Fitting a nanobody to a DUF503 domain-containing protein

The site on this DUF503 domain-containing protein from Chloroflexota poses a problem of mixed chemistry. Its strands present small and branched hydrophobic side chains and a tyrosine, with acidic residues close by. A binder has to cover the nonpolar surface while leaving the carboxylates and backbone polar groups with partners, whether protein or water. All structures here are predictions, and every change in binding is computed from them rather than measured.

Target sequence: MPIGSALVELEIPASNSLKDKRRVVKSVIARLRHRYNLAVAEVDSLDEWHRATIMLVTVANSSGYAHGLLEKAVDDLASWRLDCVIAAYEIEIW

Starting nanobody: QVQLVESGGGLVQPGRSLRLSCAASGYTLKDSNTAWYRQAPGKQRELVASILRNGKTYYADSVKGRFTISRDNGKNTVYLQMNSLKPEDTAVYYCNVGLGRYWGQGTQVTVSS

Modelled complex:
Amino acid sequence: MPIGSALVELEIPASNSLKDKRRVVKSVIARLRHRYNLAVAEVDSLDEWHRATIMLVTVANSSGYAHGLLEKAVDDLASWRLDCVIAAYEIEIW
Amino acid sequence: QVQLVESGGGLVQPGRSLRLSCAASGYTLKDSNTAWYRQAPGKQRELVASILRNGKTYYADSVKGRFTISRDNGKNTVYLQMNSLKPEDTAVYYCNVGLGRYWGQGTQVTVSS
Repeated sequence: MPIGSALVELEIPASNSLKDKRRVVKSVIARLRHRYNLAVAEVDSLDEWHRATIMLVTVANSSGYAHGLLEKAVDDLASWRLDCVIAAYEIEIW
Repeated sequence: QVQLVESGGGLVQPGRSLRLSCAASGYTLKDSNTAWYRQAPGKQRELVASILRNGKTYYADSVKGRFTISRDNGKNTVYLQMNSLKPEDTAVYYCNVGLGRYWGQGTQVTVSS
């Protein structure tokens, strides 16, 4: 049964503190969880003020559905007017 | 092993153009993420532009409309076309791949009258 993951690097150029970064990241995570059947967490770059690494995880009946869900979630994140920019992402299906 | 070689920097007058290149060996740029960052003296490194694995591009607000990122898969090279250059664009420009894992040594861009 397929498990899909997306590792997403965010830049947060307007952030001037760890608190500013956390507020943006919390907003991103909350919206992703609300709109999608995803587990979402910040998994790296935790002490950086301008950068966050988040991971999205889902399970589905098919690899195509899991992959499509993750690509859609990344596309939506890119379209939202949150104070962040996607610098890179990778998707894996297990 | 991965090598990234940036080139195309130089000293130019305001309003002129430069094209930066990031040539990769040991790493395939097709269907991968590549980003250009810059760092001016005394400042933090900042994201300038990126081209994602799905081909979508992003630009910092300070360069939108002036800079264009592109990828030539046949040459395994990513470009940054920089038009209407301003003194504020003066920095060392770096390309980066592998989710931040691999960096080039950088190329200097100086915009001065």

Numbering is sequential along each chain and follows no antibody scheme. Initially, the binder's CDR2 lies against target Val85, Ile86, Tyr89 and Glu90 and reaches the helix residues Asp75 and Ala78. Asn33 in CDR1 hydrogen bonds to the target backbone, Leu99 in CDR3 covers a patch including target Leu7 and Ala88, and framework Tyr37 and Leu47 meet target Glu11. Each design is made from the best so far, called the baseline, and compared with it.

1. The replacements S50D and L52V alter CDR2, where Ser50 grazes target Ile86 and Ala87 and Leu52 rests against Ile86 and Tyr89. The pair is predicted to be unfavorable for binding. No reliable binding geometry emerges. A carboxylate beside nonpolar residues may be costly, as may a shorter side chain at 52, but the two effects cannot be separated.

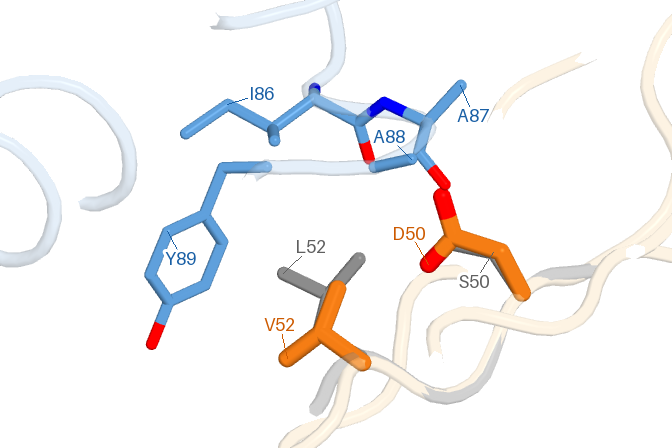
S50D and L52V overlaid on the baseline pose near target Ile86, Ala87 and Tyr89, with old side chains gray, new ones orange and target residues blue. In every panel, a dashed line is a polar contact in that particular model; the text follows the consensus of the predictions, so the two can differ.

2. L52M, N54F and K56L replace the leucine against target Ile86 and Tyr89, the asparagine hydrogen bonded to Tyr89, and the lysine paired with Asp75. Think of this set as a predicted downgrade to binding. The design cannot be placed on the target with confidence. Phenylalanine and leucine cannot make the polar side-chain bonds of the residues they replace, which plausibly contributes.

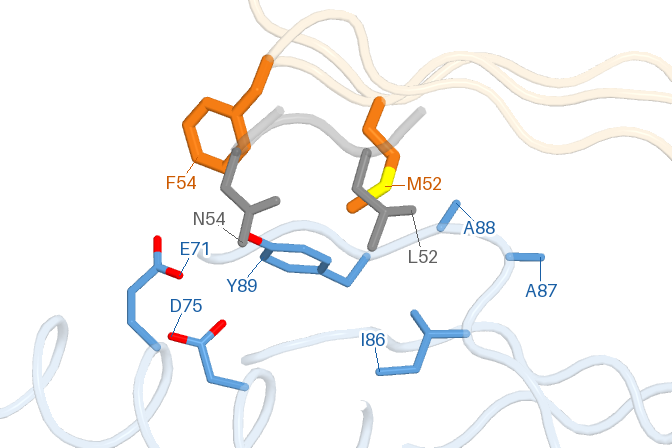
L52M and N54F beside target Asp75, Ile86 and Tyr89.

3. N33V replaces a CDR1 asparagine that touches target Ala88 and hydrogen bonds to Glu90 and the backbone of Tyr89. Assuming the binder acquires N33V, the complex is expected to be less stable. Its geometry is uncertain, but the loss belongs to this single replacement. Valine is similar in size and lacks the amide, suggesting that hydrogen bonding matters here.

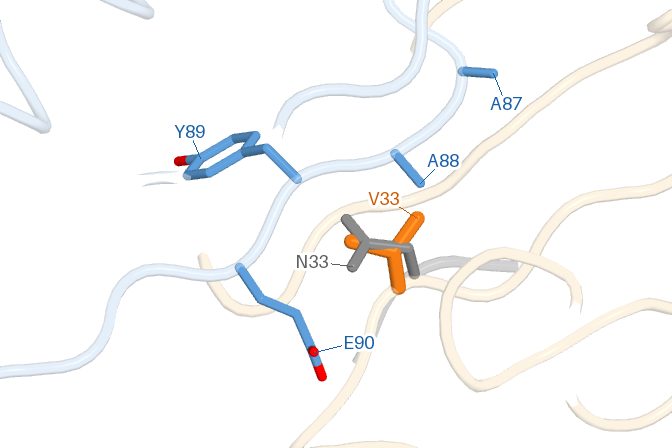
N33V beside target Ala88, Tyr89 and Glu90.

4. L52T, R53P and K56H change the leucine against target Ile86 and Tyr89 and the two basic residues that form salt bridges with Glu90 and Asp75. The prediction for the trio: a better binder, and the new baseline. The binder shifts, setting Thr52 against target Ala88 and Tyr89 and Pro53 against Tyr89, while His56 finds no steady partner. Binder Ser32 and the backbone of Asn33 now hydrogen bond to target Glu90, and binder Ser50 to the backbone of target Ala87. These bonds may offset the loss of both salt bridges, the Asn33 side-chain bond to Glu90 and the hold of binder Tyr37 on target Glu11.

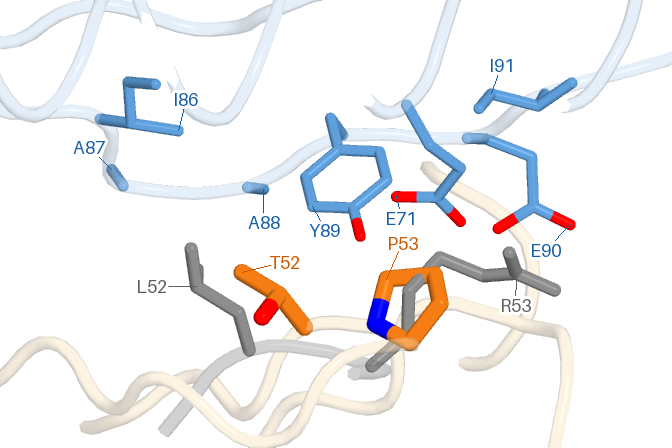
L52T and R53P near target Ile86, Ala88, Tyr89 and Glu90.

5. P53R restores arginine in place of the proline lying against target Tyr89. Against the baseline, it is predicted to leave the nanobody a far poorer binder. No dependable pose is found. The shifted arrangement, with threonine at 52, may rely on proline to restrict the loop's backbone.

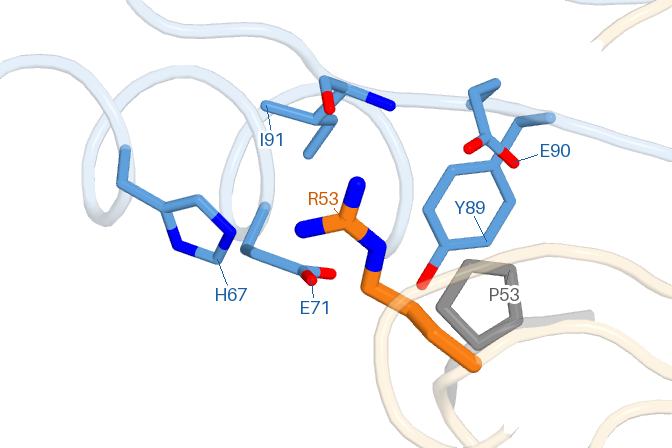
P53R overlaid on the baseline pose near target Glu71, Tyr89 and Glu90.

6. D31N, T52V and Y58I span CDR1 and CDR2. Asp31 only brushes target Glu90, Thr52 touches target Ala88 and Tyr89, and Tyr58 covers target Glu11, Val85 and Ala87. The combination is computed to be strongly unfavorable for binding. The new contacts cannot be assigned. Losing the threonine hydroxyl or putting a β-branched residue at 58 could disturb CDR2, though neither is tested alone.

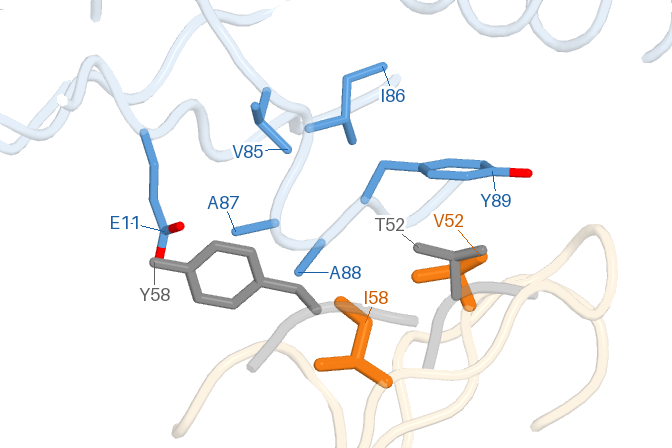
T52V and Y58I near target Glu11, Val85, Ala87 and Tyr89.

7. T52L returns leucine to the position where threonine meets target Ala88 and Tyr89. Think of it as a downgrade to modelled binding. Leu52 keeps those contacts and adds target Ile86, and the pose shifts to bring binder Leu47 onto target Glu11 and Ala87. However, the hydrogen bonds gained in design 4 disappear, and in this setting the extra packing apparently fails to repay them.

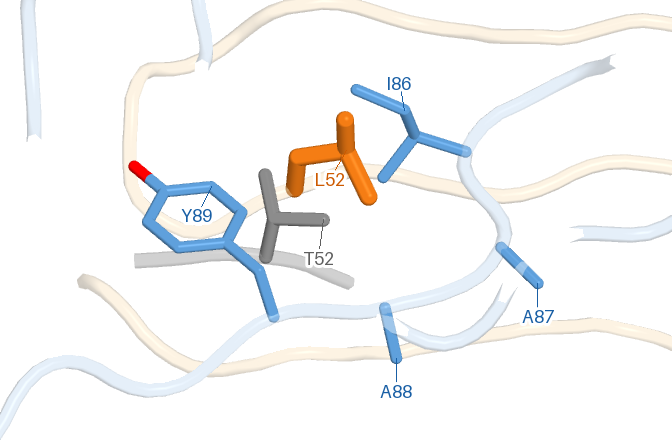
T52L beside target Ile86, Ala88 and Tyr89.

8. T52L and P53R together replace two neighbors that touch target Tyr89, leaving His56 as the only difference from the start. Assuming the binder acquires both, the complex is predicted to be less stable than the baseline's. Leu52 meets target Ile86 and Tyr89, and Arg53 forms salt bridges with target Glu71 and Glu90. The binder moves, recovering the original hydrogen bonds of its Asn33, Tyr37 and Gln44 but surrendering those gained in design 4. Even with new salt bridges, that trade seems to be a net loss.

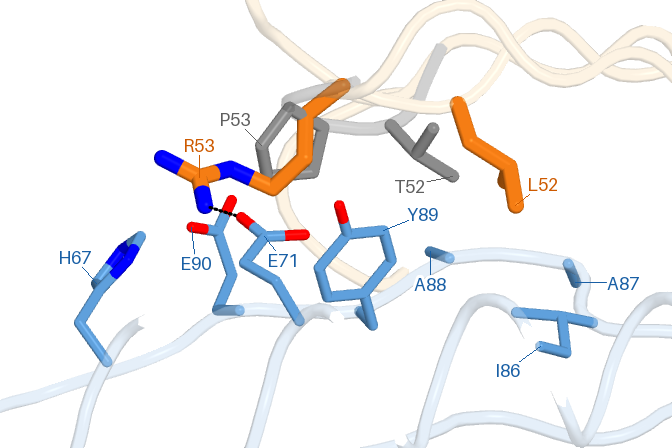
T52L and P53R near target Glu71, Ile86, Tyr89 and Glu90.

9. Y27S in CDR1 accompanies G98K and L99A in CDR3. Tyr27 and Gly98 scarcely reach target Glu90, whereas Leu99 lies across target Leu7, Glu9, Tyr89 and Glu90. The computed result of the three: a much worse binder. It has no well-defined pose. Alanine would give up much of the leucine's packing, although changed loop shapes at 27 or 98 could also be responsible.

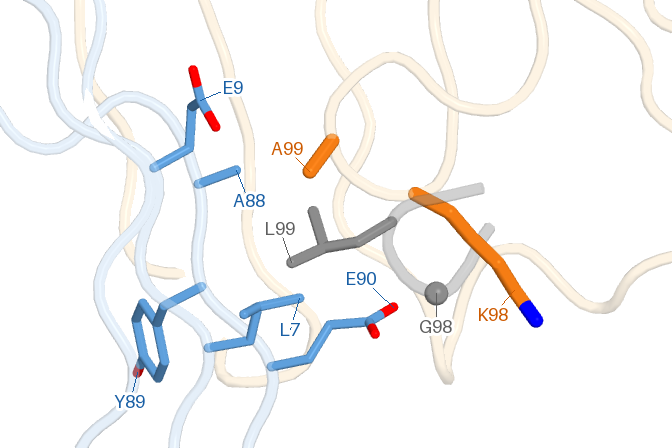
G98K and L99A near target Leu7, Glu9, Tyr89 and Glu90.

10. S32P, N54G and T57A replace three polar residues. Ser32 hydrogen bonds to target Glu90, Asn54 bonds to target Asp75 and Tyr89, and Thr57 has no lasting contact. Against the baseline, they are predicted to leave a far poorer binder. The complex cannot be modelled confidently. Removing the hydrogen-bonding side chains at 32 and 54 is a likely cost, and proline and glycine may also alter the backbone.

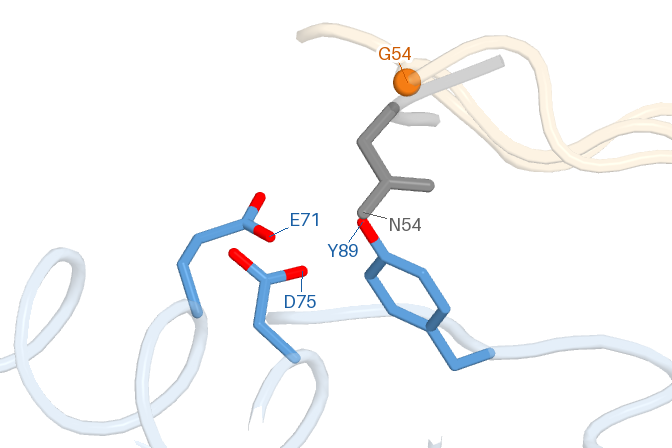
N54G overlaid on the baseline pose near target Glu71, Asp75 and Tyr89.

11. T52L and Y58G replace the threonine against target Ala88 and Tyr89 and the tyrosine over target Glu11, Val85 and Ala87. The pair is predicted to be favorable for binding and is carried forward. Leu52 adds target Ile86, while Gly58 hardly touches Val85. The pose shifts and again loses the hydrogen bonds from design 4, but binder Tyr37 bonds to target Glu11 and binder Leu47 covers Glu11 and Val85. Only Y58G distinguishes this from design 7, so removing the ring turns a predicted loss into a gain, perhaps by letting the framework settle against the strands.

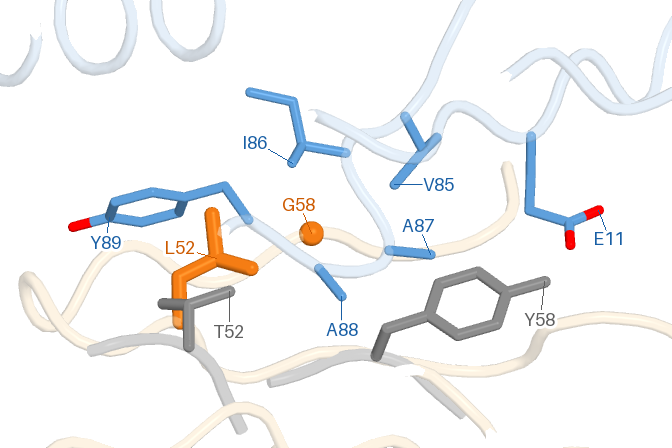
T52L and Y58G near target Glu11, Val85, Ile86 and Tyr89.

12. H56K, G58F and L99M are made on this new baseline. Here His56 hydrogen bonds to target Asp75 and touches Ala78, Gly58 skims target Val85, and Leu99 covers target Glu9, Ala88, Tyr89 and Glu90. Think of the set as a large downgrade to predicted binding. Yet Lys56 forms a salt bridge with target Asp75, Phe58 meets target Ala78, Val85 and Ile86, and Met99 adds target Leu7. These contacts do not explain the loss, although design 11 casts suspicion on renewed bulk at 58.

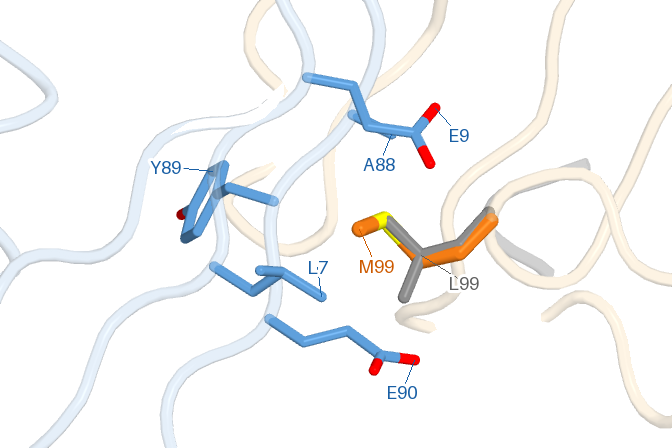
L99M beside target Leu7, Glu9, Ala88, Tyr89 and Glu90.

13. N33T, G55D and H56R change the asparagine bonded to the backbone of target Tyr89, a glycine without steady contact, and the histidine against target Asp75 and Ala78. Assuming the binder acquires all three, the complex is expected to be much less stable. No convincing pose results. Threonine may be unable to reproduce the asparagine's bond, and the new aspartate may be unwelcome near an acidic surface, but no single cause is established.

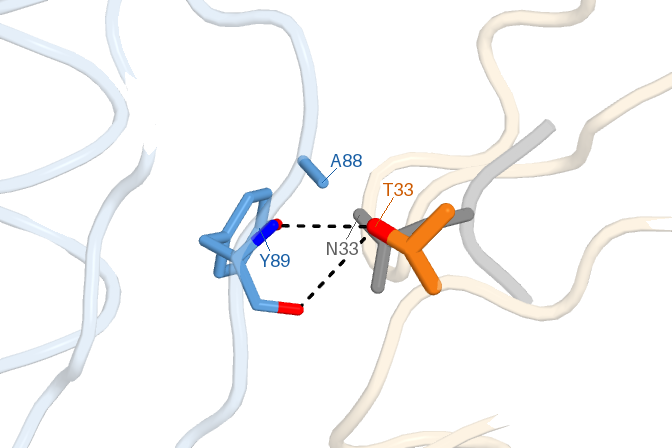
N33T beside target Ala88 and Tyr89.

14. N33L and Y59P replace that same asparagine, which also rests on target Ala88, and a CDR2 tyrosine in marginal contact with target Val85. The prediction for this pair: a much worse binder. Its placement is unresolved. Leucine, like valine in design 3, has no side-chain group to bond with the target backbone, and proline may separately distort the binder around 59.

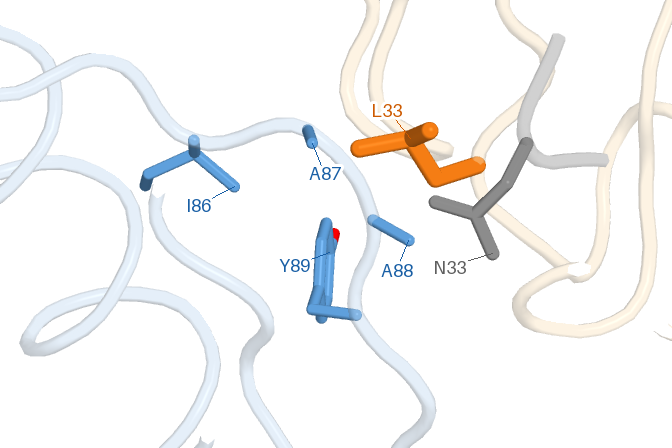
N33L near target Ile86, Ala87, Ala88 and Tyr89.

15. L52R, P53N and L99V alter three residues that all touch target Tyr89, with Leu52 also covering target Ile86 and Ala88 and Leu99 reaching target Glu9, Ala88 and Glu90. Against the baseline, they are predicted to leave a far poorer binder. There is no trustworthy structure to inspect. A charge on the nonpolar patch, a looser CDR2 and a shorter side chain at 99 could each contribute.

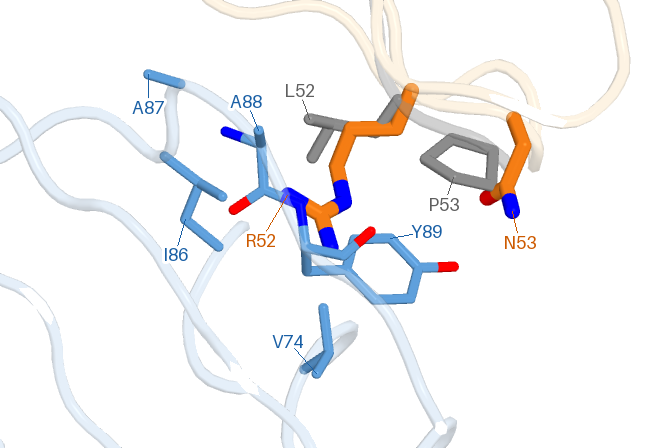
L52R and P53N overlaid on the baseline pose near target Ile86, Ala88 and Tyr89.

16. H56K alone replaces the histidine that hydrogen bonds to target Asp75 and lies against Ala78. It is predicted to be about neutral for binding, and the baseline keeps histidine. Lys56 makes a salt bridge with target Asp75, which apparently compensates for the lost hydrogen bond and packing. This replacement by itself therefore does not account for design 12.

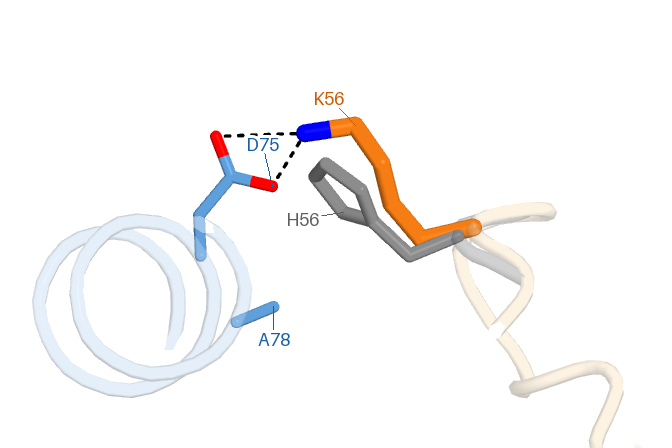
H56K beside target Asp75 and Ala78.

17. L99M alone changes the CDR3 leucine over target Glu9, Ala88, Tyr89 and Glu90. Think of it as a predicted upgrade to binding, which joins the baseline. Met99 keeps those contacts and extends to target Leu7, probably because its unbranched chain is longer and more flexible. With H56K neutral and L99M helpful, G58F becomes the likeliest cause of the loss in design 12, although the replacements may interact.

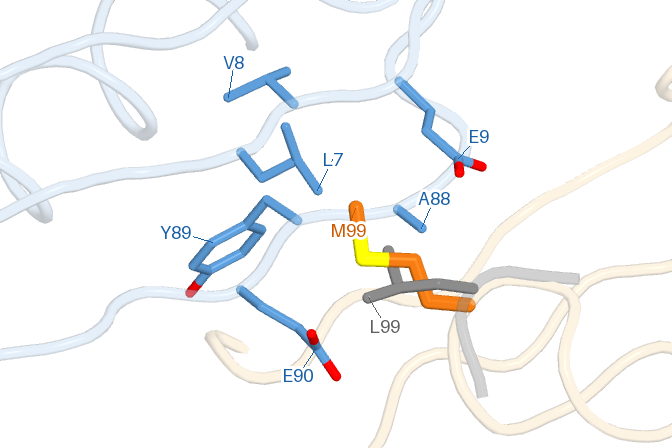
L99M near target Leu7, Val8, Glu9, Ala88 and Glu90.

18. S50M replaces a serine that now hydrogen bonds to the backbone of target Ile86 and touches Ala87. Assuming the binder acquires S50M, the modelled complex will be far less stable. No clear binding geometry remains. Methionine lacks the hydroxyl and is probably too large for a position so close to the target backbone.

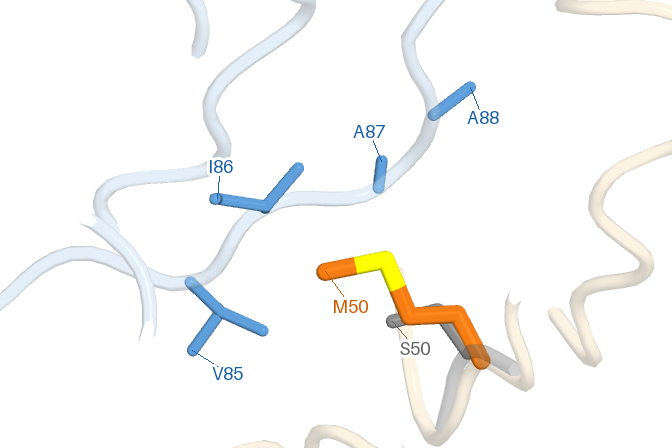
S50M overlaid on the baseline pose near target Val85, Ile86 and Ala87.

19. P53R again replaces the proline against target Tyr89, now in a binder carrying Leu52, Gly58 and Met99. The prediction for P53R here: a better binder, and the new baseline. Arg53 lies along target Tyr89 and Glu90 and forms a salt bridge with Glu90, while binder Leu47 loses contact with target Ala87. The contrast with design 5 suggests that this pose accommodates arginine and profits from its charge, whereas the arrangement with Thr52 depends on proline.

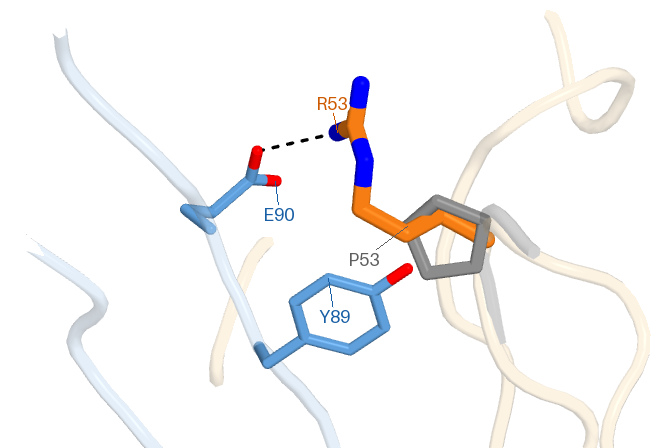
P53R beside target Tyr89 and Glu90.

Design 19 is the best overall, with a confidently modelled interface and far better predicted binding than the start. Because positions 52 and 53 have returned to their original residues, its net replacements are K56H, Y58G and L99M.

Final nanobody: QVQLVESGGGLVQPGRSLRLSCAASGYTLKDSNTAWYRQAPGKQRELVASILRNGHTGYADSVKGRFTISRDNGKNTVYLQMNSLKPEDTAVYYCNVGMGRYWGQGTQVTVSS

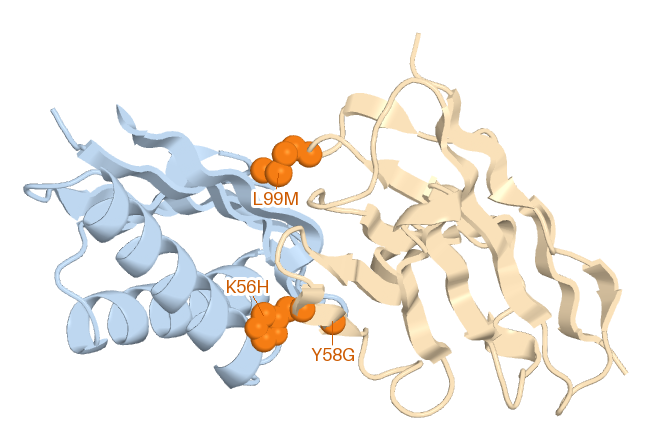
The whole final complex, with the target pale blue, the binder pale orange and the side chains that differ from the start as orange spheres.

The predictions favor a binder that follows the target strand from Val85 to Glu90, with compact polar side chains facing its backbone and nonpolar ones covering its surface. Binder Asn33 and Ser50 supply hydrogen bonds to the backbone of target Tyr89 and Ile86, respectively. Leu52 covers those same target residues, Asn54 bonds to target Tyr89, and the flexible Met99 reaches across to target Leu7. The target's acidic residues suit hydrogen bond donors or positive charges: binder Arg53 for Glu90, histidine or lysine at 56 for Asp75, and framework Tyr37, assisted by Leu47, for Glu11.

In this pose the predictions favor glycine over an aromatic ring at binder position 58. They argue against hydrophobic replacements at 33 and bulk at 50 and, less directly, against an acid at 50, a charge at 52, loss of the amide at 54 and short side chains at 99. Positions 52, 53 and 58 are best chosen together, since leucine at 52 and arginine at 53 improve predicted binding here only in designs that also have glycine at 58.